# Redesigning an antibody Fv against a GntR family regulator

The target, from a Micromonosporaceae GntR family transcriptional regulator: MDELIKDLLRRIEVGEFQPGSQIPSTQELSDHYDVSVSTIHRAVAKLRGQGVLVGRPGRGVFVAESTRR

The starting Fv: VH: EVQLVQSGAEVKKPGASVKVSCKASGYDFTANAFHWVRQAPGQGLEWIGYIGLRLDVRTYRRKFQGRVTMTADTSTSTVYMELSSLRSEDTAVYYCARPYGDGLQFAYWGQGTLVTVSS VL: DVQVTQSPSSLSASVGDRVTITCRSSQSLRFSDDTYLLSWYLHKPGKAPQLLIYEANKLESGVPDRFSGSGSGTDFTLTISSLQPEDFATYYCQQARYQPWTFGQGTKVEIK

The predicted pose of the binder on its target:
Amino acid sequence: MDELIKDLLRRIEVGEFQPGSQIPSTQELSDHYDVSVSTIHRAVAKLRGQGVLVGRPGRGVFVAESTRR
Amino acid sequence: EVQLVQSGAEVKKPGASVKVSCKASGYDFTANAFHWVRQAPGQGLEWIGYIGLRLDVRTYRRKFQGRVTMTADTSTSTVYMELSSLRSEDTAVYYCARPYGDGLQFAYWGQGTLVTVSS
Amino acid sequence: DVQVTQSPSSLSASVGDRVTITCRSSQSLRFSDDTYLLSWYLHKPGKAPQLLIYEANKLESGVPDRFSGSGSGTDFTLTISSLQPEDFATYYCQQARYQPWTFGQGTKVEIK
Repeated sequence: MDELIKDLLRRIEVGEFQPGSQIPSTQELSDHYDVSVSTIHRAVAKLRGQGVLVGRPGRGVFVAESTRR
Repeated sequence: EVQLVQSGAEVKKPGASVKVSCKASGYDFTANAFHWVRQAPGQGLEWIGYIGLRLDVRTYRRKFQGRVTMTADTSTSTVYMELSSLRSEDTAVYYCARPYGDGLQFAYWGQGTLVTVSS
Repeated sequence: DVQVTQSPSSLSASVGDRVTITCRSSQSLRFSDDTYLLSWYLHKPGKAPQLLIYEANKLESGVPDRFSGSGSGTDFTLTISSLQPEDFATYYCQQARYQPWTFGQGTKVEIK
């Protein structure tokens, strides 16, 4: 769990997923990390709690972006 | 023990600005985002936005865009919300609130800061 | 924006009564198979809101088990099995599935 979250954070920090962009699906992440879908949901929930990821109406999970002034 | 301690009550005139502080202790300062929620007299709770410290993100509800600024001071474990161009309808109790662990629910709340805007 | 709407807006009850408050979301709050991002708070004047229930049906630590939550998708219920004197307050549901995060308008529970 901690290693999964650290790696996903690192991928975001290096710009693999841009602010405002959608991250890979839960199934794609499950396949990539070789963990259950349930484990991916928990990791995503932690990153949403940190304000790194956000849900928007419709489907998918997005990298948070700051509101423009 | 997790605590969020806010600055004291403020009285402001229309057009002024107010800056409310929220000092965190008992929990990793960067572990979860800090949210701000307000309640105007006779009204319900209203989410304003959040500041996330892991990626330095500041997200504001559209109605506050252009008037709200959220900042943080890591050295004092304190976050701030500044609301400018105050109007009488901004009179409210302002709360900082924080998720805990891997949850998204507001498990911890500050005691609230009354901001009164009167002409 | 995703709206959550509570019913009723207010109610009067006596100590010992069973109280039920409903919350309806304009969109599904499903996050995972059995997880719905809907929380319930208790709020008294002059105090900070207090978390009661999270993820629709999970009881927050330290909250009495007379409080329970149920529901799925768009329809959620807070139940107080036997109302106590300290339970007279305003109750809010809140969704955290979609930004902006939104609260219900509140349900005031008053002494009959």

Residues are numbered sequentially along each chain; antibody residues carry VH or VL, and the rest belong to the target. Every structure and binding effect here was predicted computationally, not measured.

The site comprised the helix running through H41 to Q50, the loops that follow it, and a neighbouring helical patch at E13. VH covered that patch, the helix end around G49 and the stretch from A64 onward. VL lay against the H41 face of the helix and the V54 to P57 loop, and both chains met R48.

1. The first variant combined VH A31K, VH N32T and VH D102W. The alanine had grazed Q50, the asparagine had hydrogen-bonded to the G49 backbone, and the aspartate had rested against K46. It was a far poorer predicted binder than the start. No reliable pose emerged, so the damage could not be assigned to any one replacement.

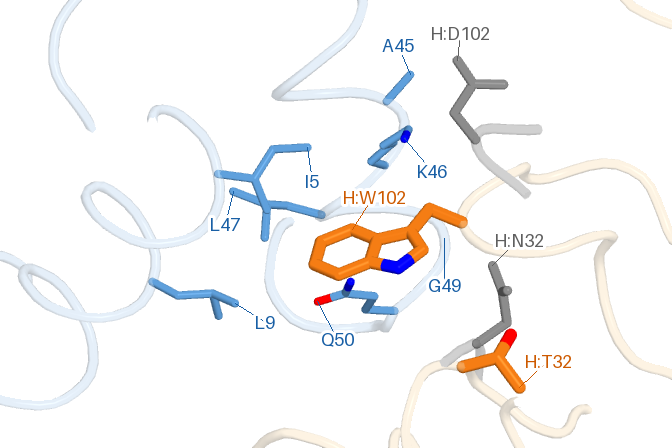
VH D102W and VH N32T laid onto the earlier pose near K46, G49 and Q50, with old side chains gray, new ones orange and target residues blue. In every panel, a dashed line is a polar contact in that particular model; the discussion ignores those that don't recur across predictions.

2. VH D102L alone replaced the aspartate beside K46. The variant underperformed the start in silico and could not be placed with confidence. Leucine is similar in size but nonpolar, which suggests that a polar, negative group suited the neighbourhood of this lysine.

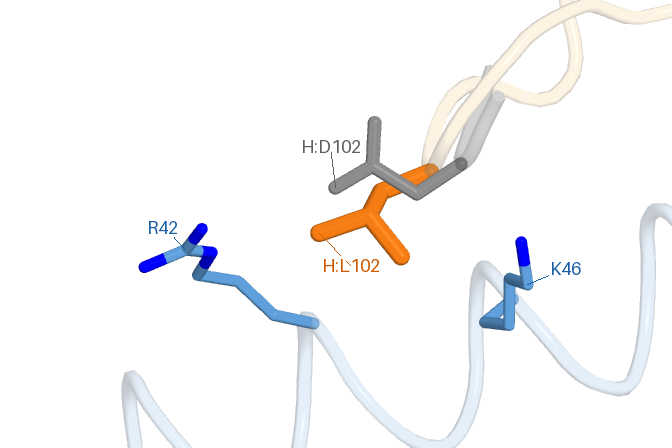
VH D102L with target R42 and K46.

3. VH A33N, VH V57Y and VH D102V changed, respectively, a backbone hydrogen-bond partner of G49, a contact with A64 and the contact with K46. The modelled interface deteriorated sharply, leaving no dependable pose. Losing the aspartate may again have contributed, though the two enlarged side chains could also have interfered.

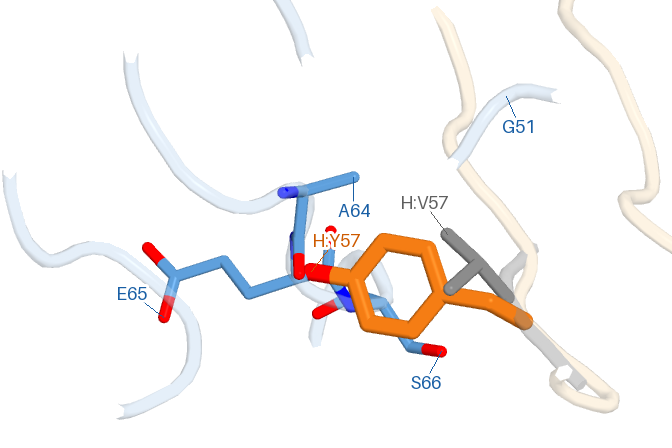
VH V57Y laid onto the earlier pose beside A64, E65 and S66.

4. VH V57I lengthened the valine against A64, while VL Q99N shortened a glutamine that touched V54 and shared a backbone hydrogen bond with G55. This was a better predicted binder and became the running best. The isoleucine now lay against S66, and the asparagine kept both old contacts. VH R54 and VH L55 gained contact with L9, and VH R58 with R69, while VH N32 lost its hold on G49 and VH Y60 its hydrogen bond to T67. A resettling of CDR-H2 may explain the gain, but neither replacement was tested alone.

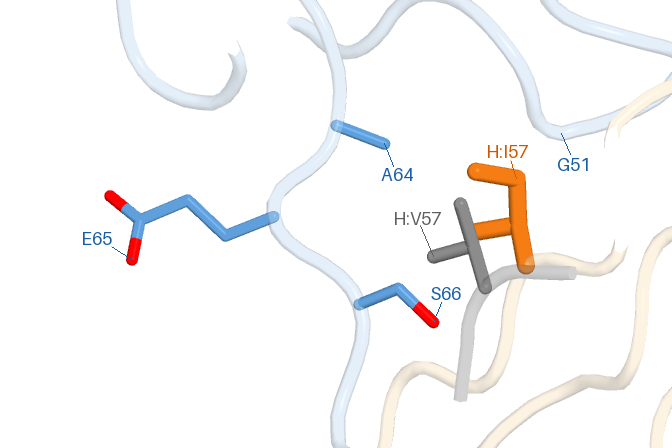
VH V57I with target G51, A64, E65 and S66.

5. Aromatic rings entered through VH R54W, VH L55F and VL L37Y. The arginine had touched L9, Q50 and V52, the VH leucine had touched L9, E13 and V52, and the VL leucine had only brushed R48. The variant fell far behind the running best in silico. Most contacts survived, although the tryptophan no longer reached V52. The rings may have fitted less well, but the contacts hardly explain so large a loss.

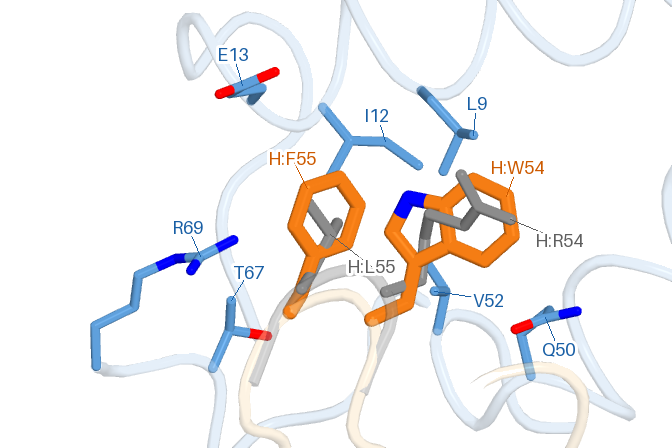
VH L55F and VH R54W near L9, E13, Q50 and V52.

6. VH D102Y was paired with VL S32N. The aspartate by now only skimmed A45 and K46, and the serine sat against H41. Predicted binding was much poorer, with no trustworthy pose. This fitted a need for the aspartate despite its light contact, though the VL replacement may have shared the blame.

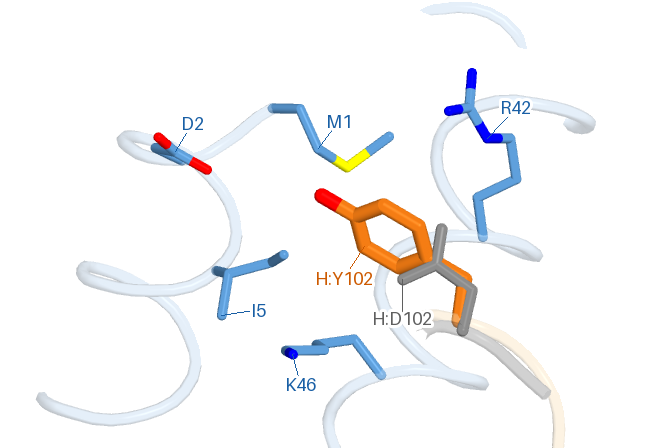
VH D102Y with target residues including I5, R42 and K46.

7. VH Y50H, VH L55V and VL Y98F trimmed three side chains, which had respectively hydrogen-bonded to the G51 backbone, covered L9, E13 and V52, and leaned on R56 and P57. The modelled interface deteriorated greatly. Histidine and phenylalanine preserved the old contacts, but valine reached only V52, and its CDR-H2 neighbours lost contacts with L9 and S66. Shortening the leucine was thus a plausible, unproven cause.

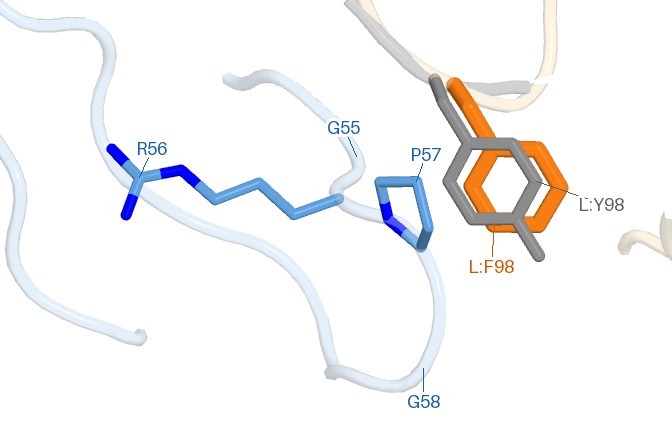
VL Y98F beside the target loop from G55 to G58.

8. VL S32A removed the hydroxyl from the serine against H41. The result was a poorer predicted binder. Alanine still touched H41, so the contacts offered no clear explanation.

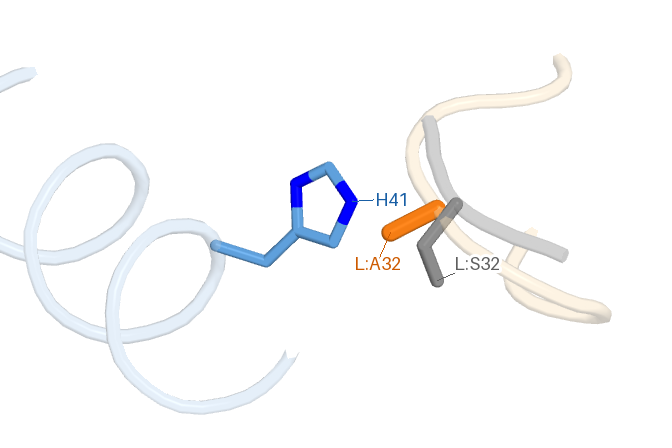
VL S32A with target H41.

9. VL D34G replaced a CDR-L1 aspartate that had no persistent target contact. It underperformed heavily in silico, and its pose was uncertain. Glycine frees the backbone and may have loosened the loop carrying VL F31; the lost negative charge could also have mattered.

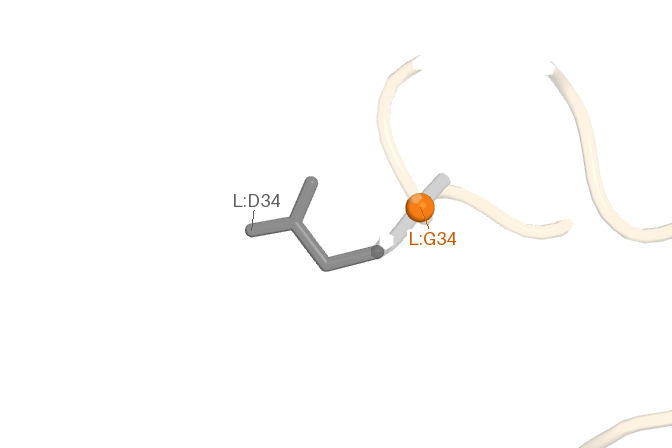
VL D34G, with no target residue close enough to show.

10. VL R97Q changed an arginine whose backbone hydrogen-bonded to R48 while its positive charge sat close to that same residue. The modelled interface improved, making this the running best. Glutamine kept the backbone bond and added a side-chain hydrogen bond to R48. The likely benefit was the exchange of charge repulsion for a neutral polar partner.

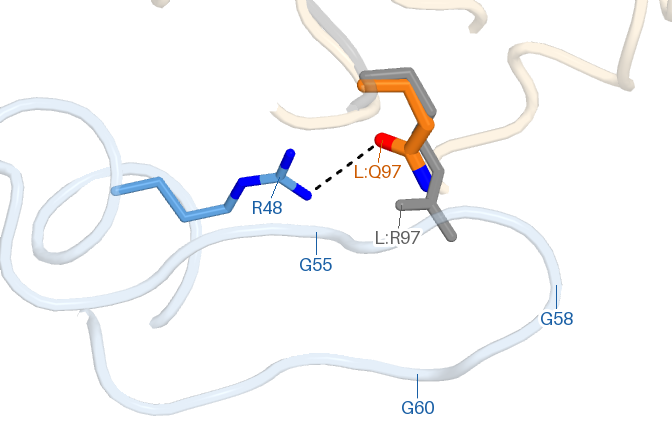
VL R97Q with target R48, G55, G58 and G60.

11. VH A33Q and VH L55Y enlarged the alanine bonded through its backbone to G49 and the leucine on L9, E13 and V52. This was a much poorer predicted binder, without a convincing pose. Crowding at either position was possible, but the two could not be separated.

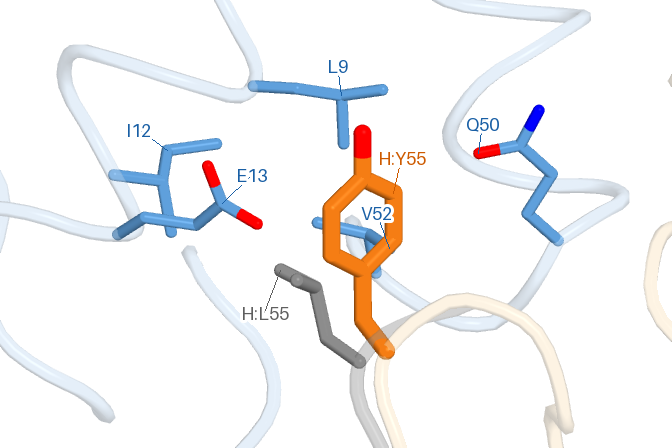
VH L55Y laid onto the earlier pose near L9, E13 and V52.

12. VH D28S, VL S32A and VL A96S came together. The aspartate had lacked a stable target contact, the serine had touched H41, and the alanine's backbone had bonded to R48. The variant outperformed the running best in silico and replaced it. Contacts at these positions were unchanged, leaving the gain unexplained. Since VL S32A alone had hurt earlier, the other replacements or the changed background probably made the difference.

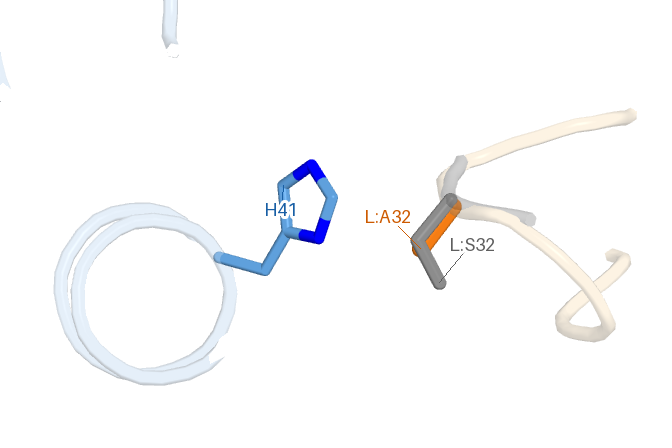
VL S32A beside target H41.

13. The next replacements were VH N32T, VH R58S and VL Q27W. The asparagine had grazed G49 and Q50, the arginine had hydrogen-bonded to S66, T67 and R69, and the glutamine had touched P57 and bonded to the G58 backbone. Predicted binding was about the same, and the running best stood. Serine kept only the S66 bond, tryptophan lay on P57 and G58, and threonine remained peripheral. A new salt bridge from VH D56 to R68, plus VH I57 contacts with V52 and A64, may have offset the lost bonds.

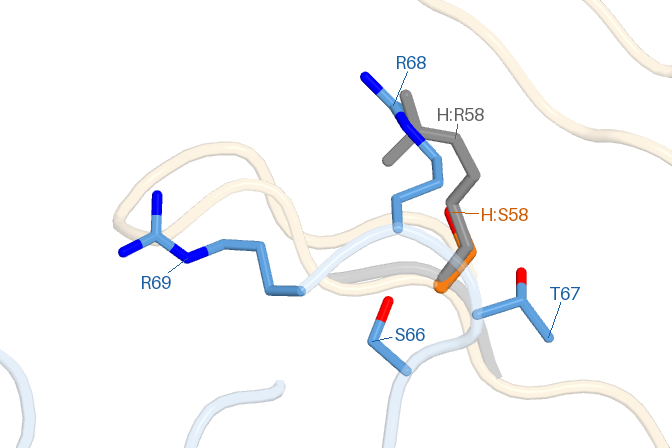
VH R58S along target S66 to R69.

14. VH N32D and VL Y98R put charges in place of the asparagine skimming G49 and Q50 and the tyrosine against R56 and P57. The modelled interface deteriorated severely, and no pose could be trusted. An arginine near R56 might be repelled, although the new aspartate could equally have contributed.

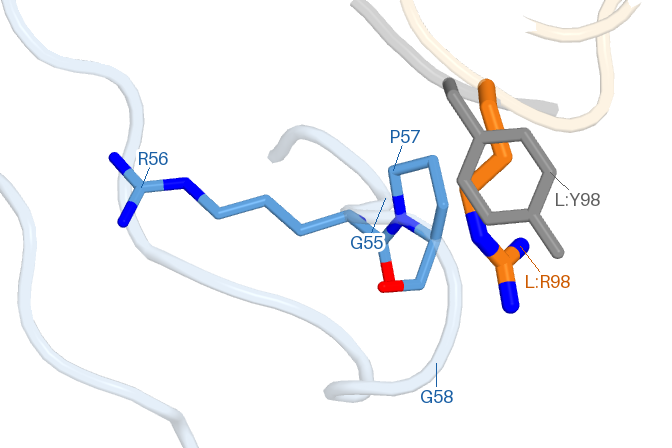
VL Y98R with target G55, R56, P57 and G58.

15. VH G52D and VH L55W added bulk at a glycine just touching Q50 and at the leucine on L9, E13 and V52. The variant was a far poorer predicted binder. It adopted a different pose, with the aspartate on V37 and the tryptophan on T26, V37 and H41, suggesting that the enlarged CDR-H2 no longer fitted its original site.

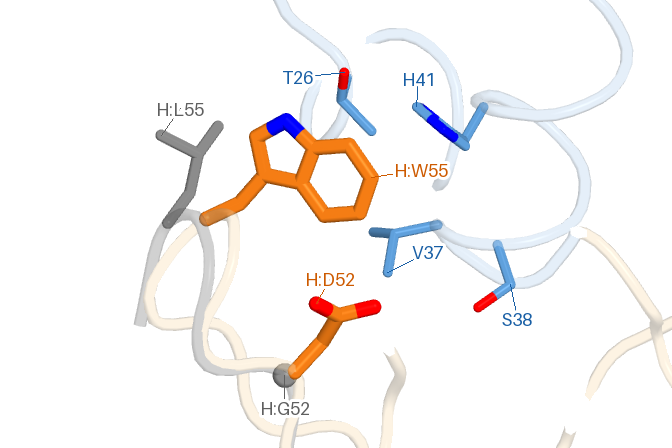
VH L55W and VH G52D near T26, V37 and H41, with the old binder laid onto the new pose.

16. VH G103R altered a CDR-H3 glycine with no lasting target contact. It performed about equally in silico and was not kept. VH N32 regained its bond to G49, but the arginine found no steady partner, which probably explains why it was tolerated.

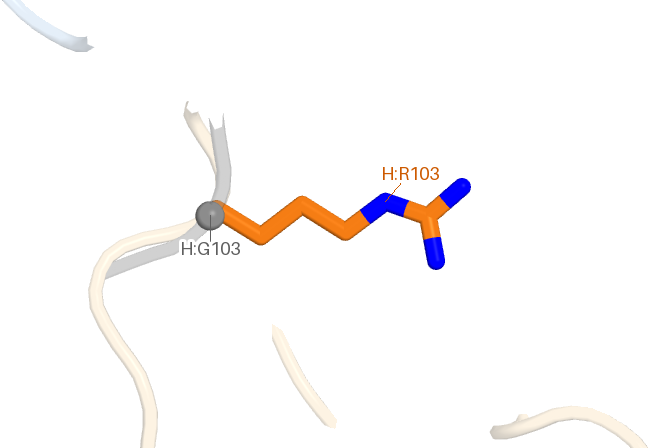
VH G103R, with no target residue near enough to draw.

17. VL T35I replaced a CDR-L1 threonine that also lacked regular contact with the target. The modelled interface held roughly level, so the running best stayed. VH Q65 gained a hydrogen bond to T67, while the isoleucine apparently had no target surface to cover.

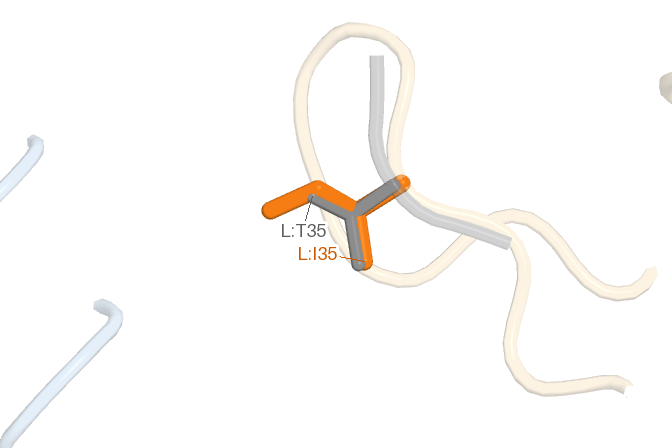
VL T35I, with no target residue within drawing range.

18. VH N32Q, VH A33L and VL Y98W enlarged the asparagine near G49 and Q50, the alanine bonded to G49, and the tyrosine on R56 and P57. The variant underperformed by a wide margin in silico. Glutamine made no steady contact, leucine touched Q50 and G51 without the G49 backbone bond, and tryptophan spanned G55 to P57. VH R54 and VH L55 both left L9, and the former also left Q50. Bulk in CDR-H1 may have displaced CDR-H2, a cost that a new salt bridge from VH D102 to K46 did not repay.

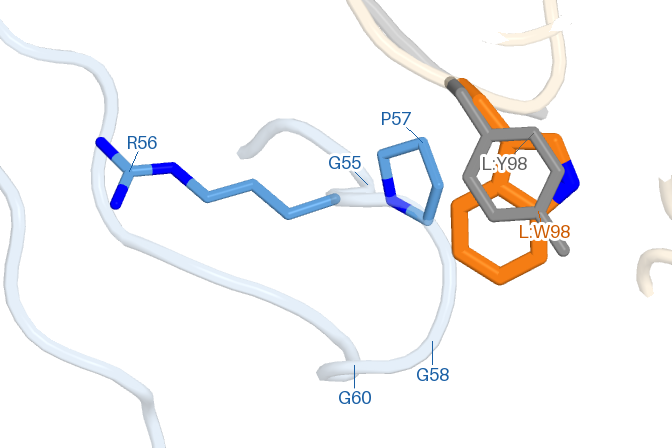
VL Y98W beside target G55 to G58 and G60.

The overall best was variant 12, a far better predicted binder than the start, with a confidently modelled interface. It carried VH D28S and VH V57I together with VL S32A, VL A96S, VL R97Q and VL Q99N.

Its sequence: VH: EVQLVQSGAEVKKPGASVKVSCKASGYSFTANAFHWVRQAPGQGLEWIGYIGLRLDIRTYRRKFQGRVTMTADTSTSTVYMELSSLRSEDTAVYYCARPYGDGLQFAYWGQGTLVTVSS VL: DVQVTQSPSSLSASVGDRVTITCRSSQSLRFADDTYLLSWYLHKPGKAPQLLIYEANKLESGVPDRFSGSGSGTDFTLTISSLQPEDFATYYCQQSQYNPWTFGQGTKVEIK

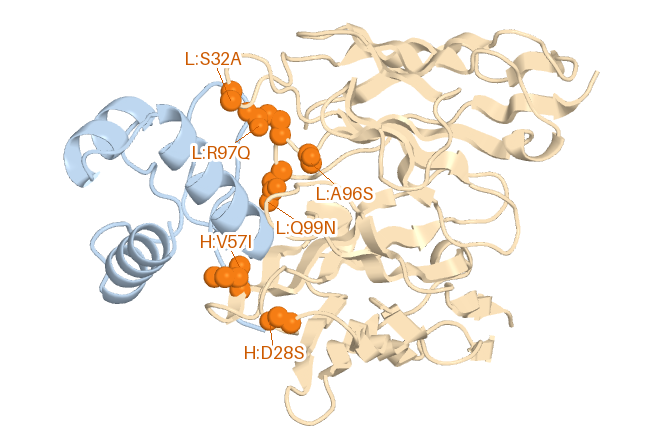
The final complex, with the target pale blue, the binder pale orange and side chains that differ from the start as orange spheres.

The predictions favored a binder that surrounds R48 without placing a positive charge beside it. VH L104 and VL F31 supplied nonpolar packing, the latter also covering H41, V44 and A45, while the backbones of VL S96 and VL Q97 and the neutral glutamine side chain supplied hydrogen bonds. The V54 to G58 loop suited an aromatic residue at VL 98 and backbone pairing from VL 99.

On the VH side, they favored a small residue at VH 33 bonded to G49, a hydrogen-bonding ring at VH 50 against G51, and VH R54 and VH L55 over L9. VH I57 and its neighbours followed E65 to R69, largely through backbone hydrogen bonds. Every variant that changed VH A33 or VH L55 fared much worse, although always with other replacements present. The changes to avoid, on these predictions, are added bulk at VH 33, larger or smaller side chains at VH 55, and loss of the aspartates at VH 102 and VL 34, which mattered despite little direct contact.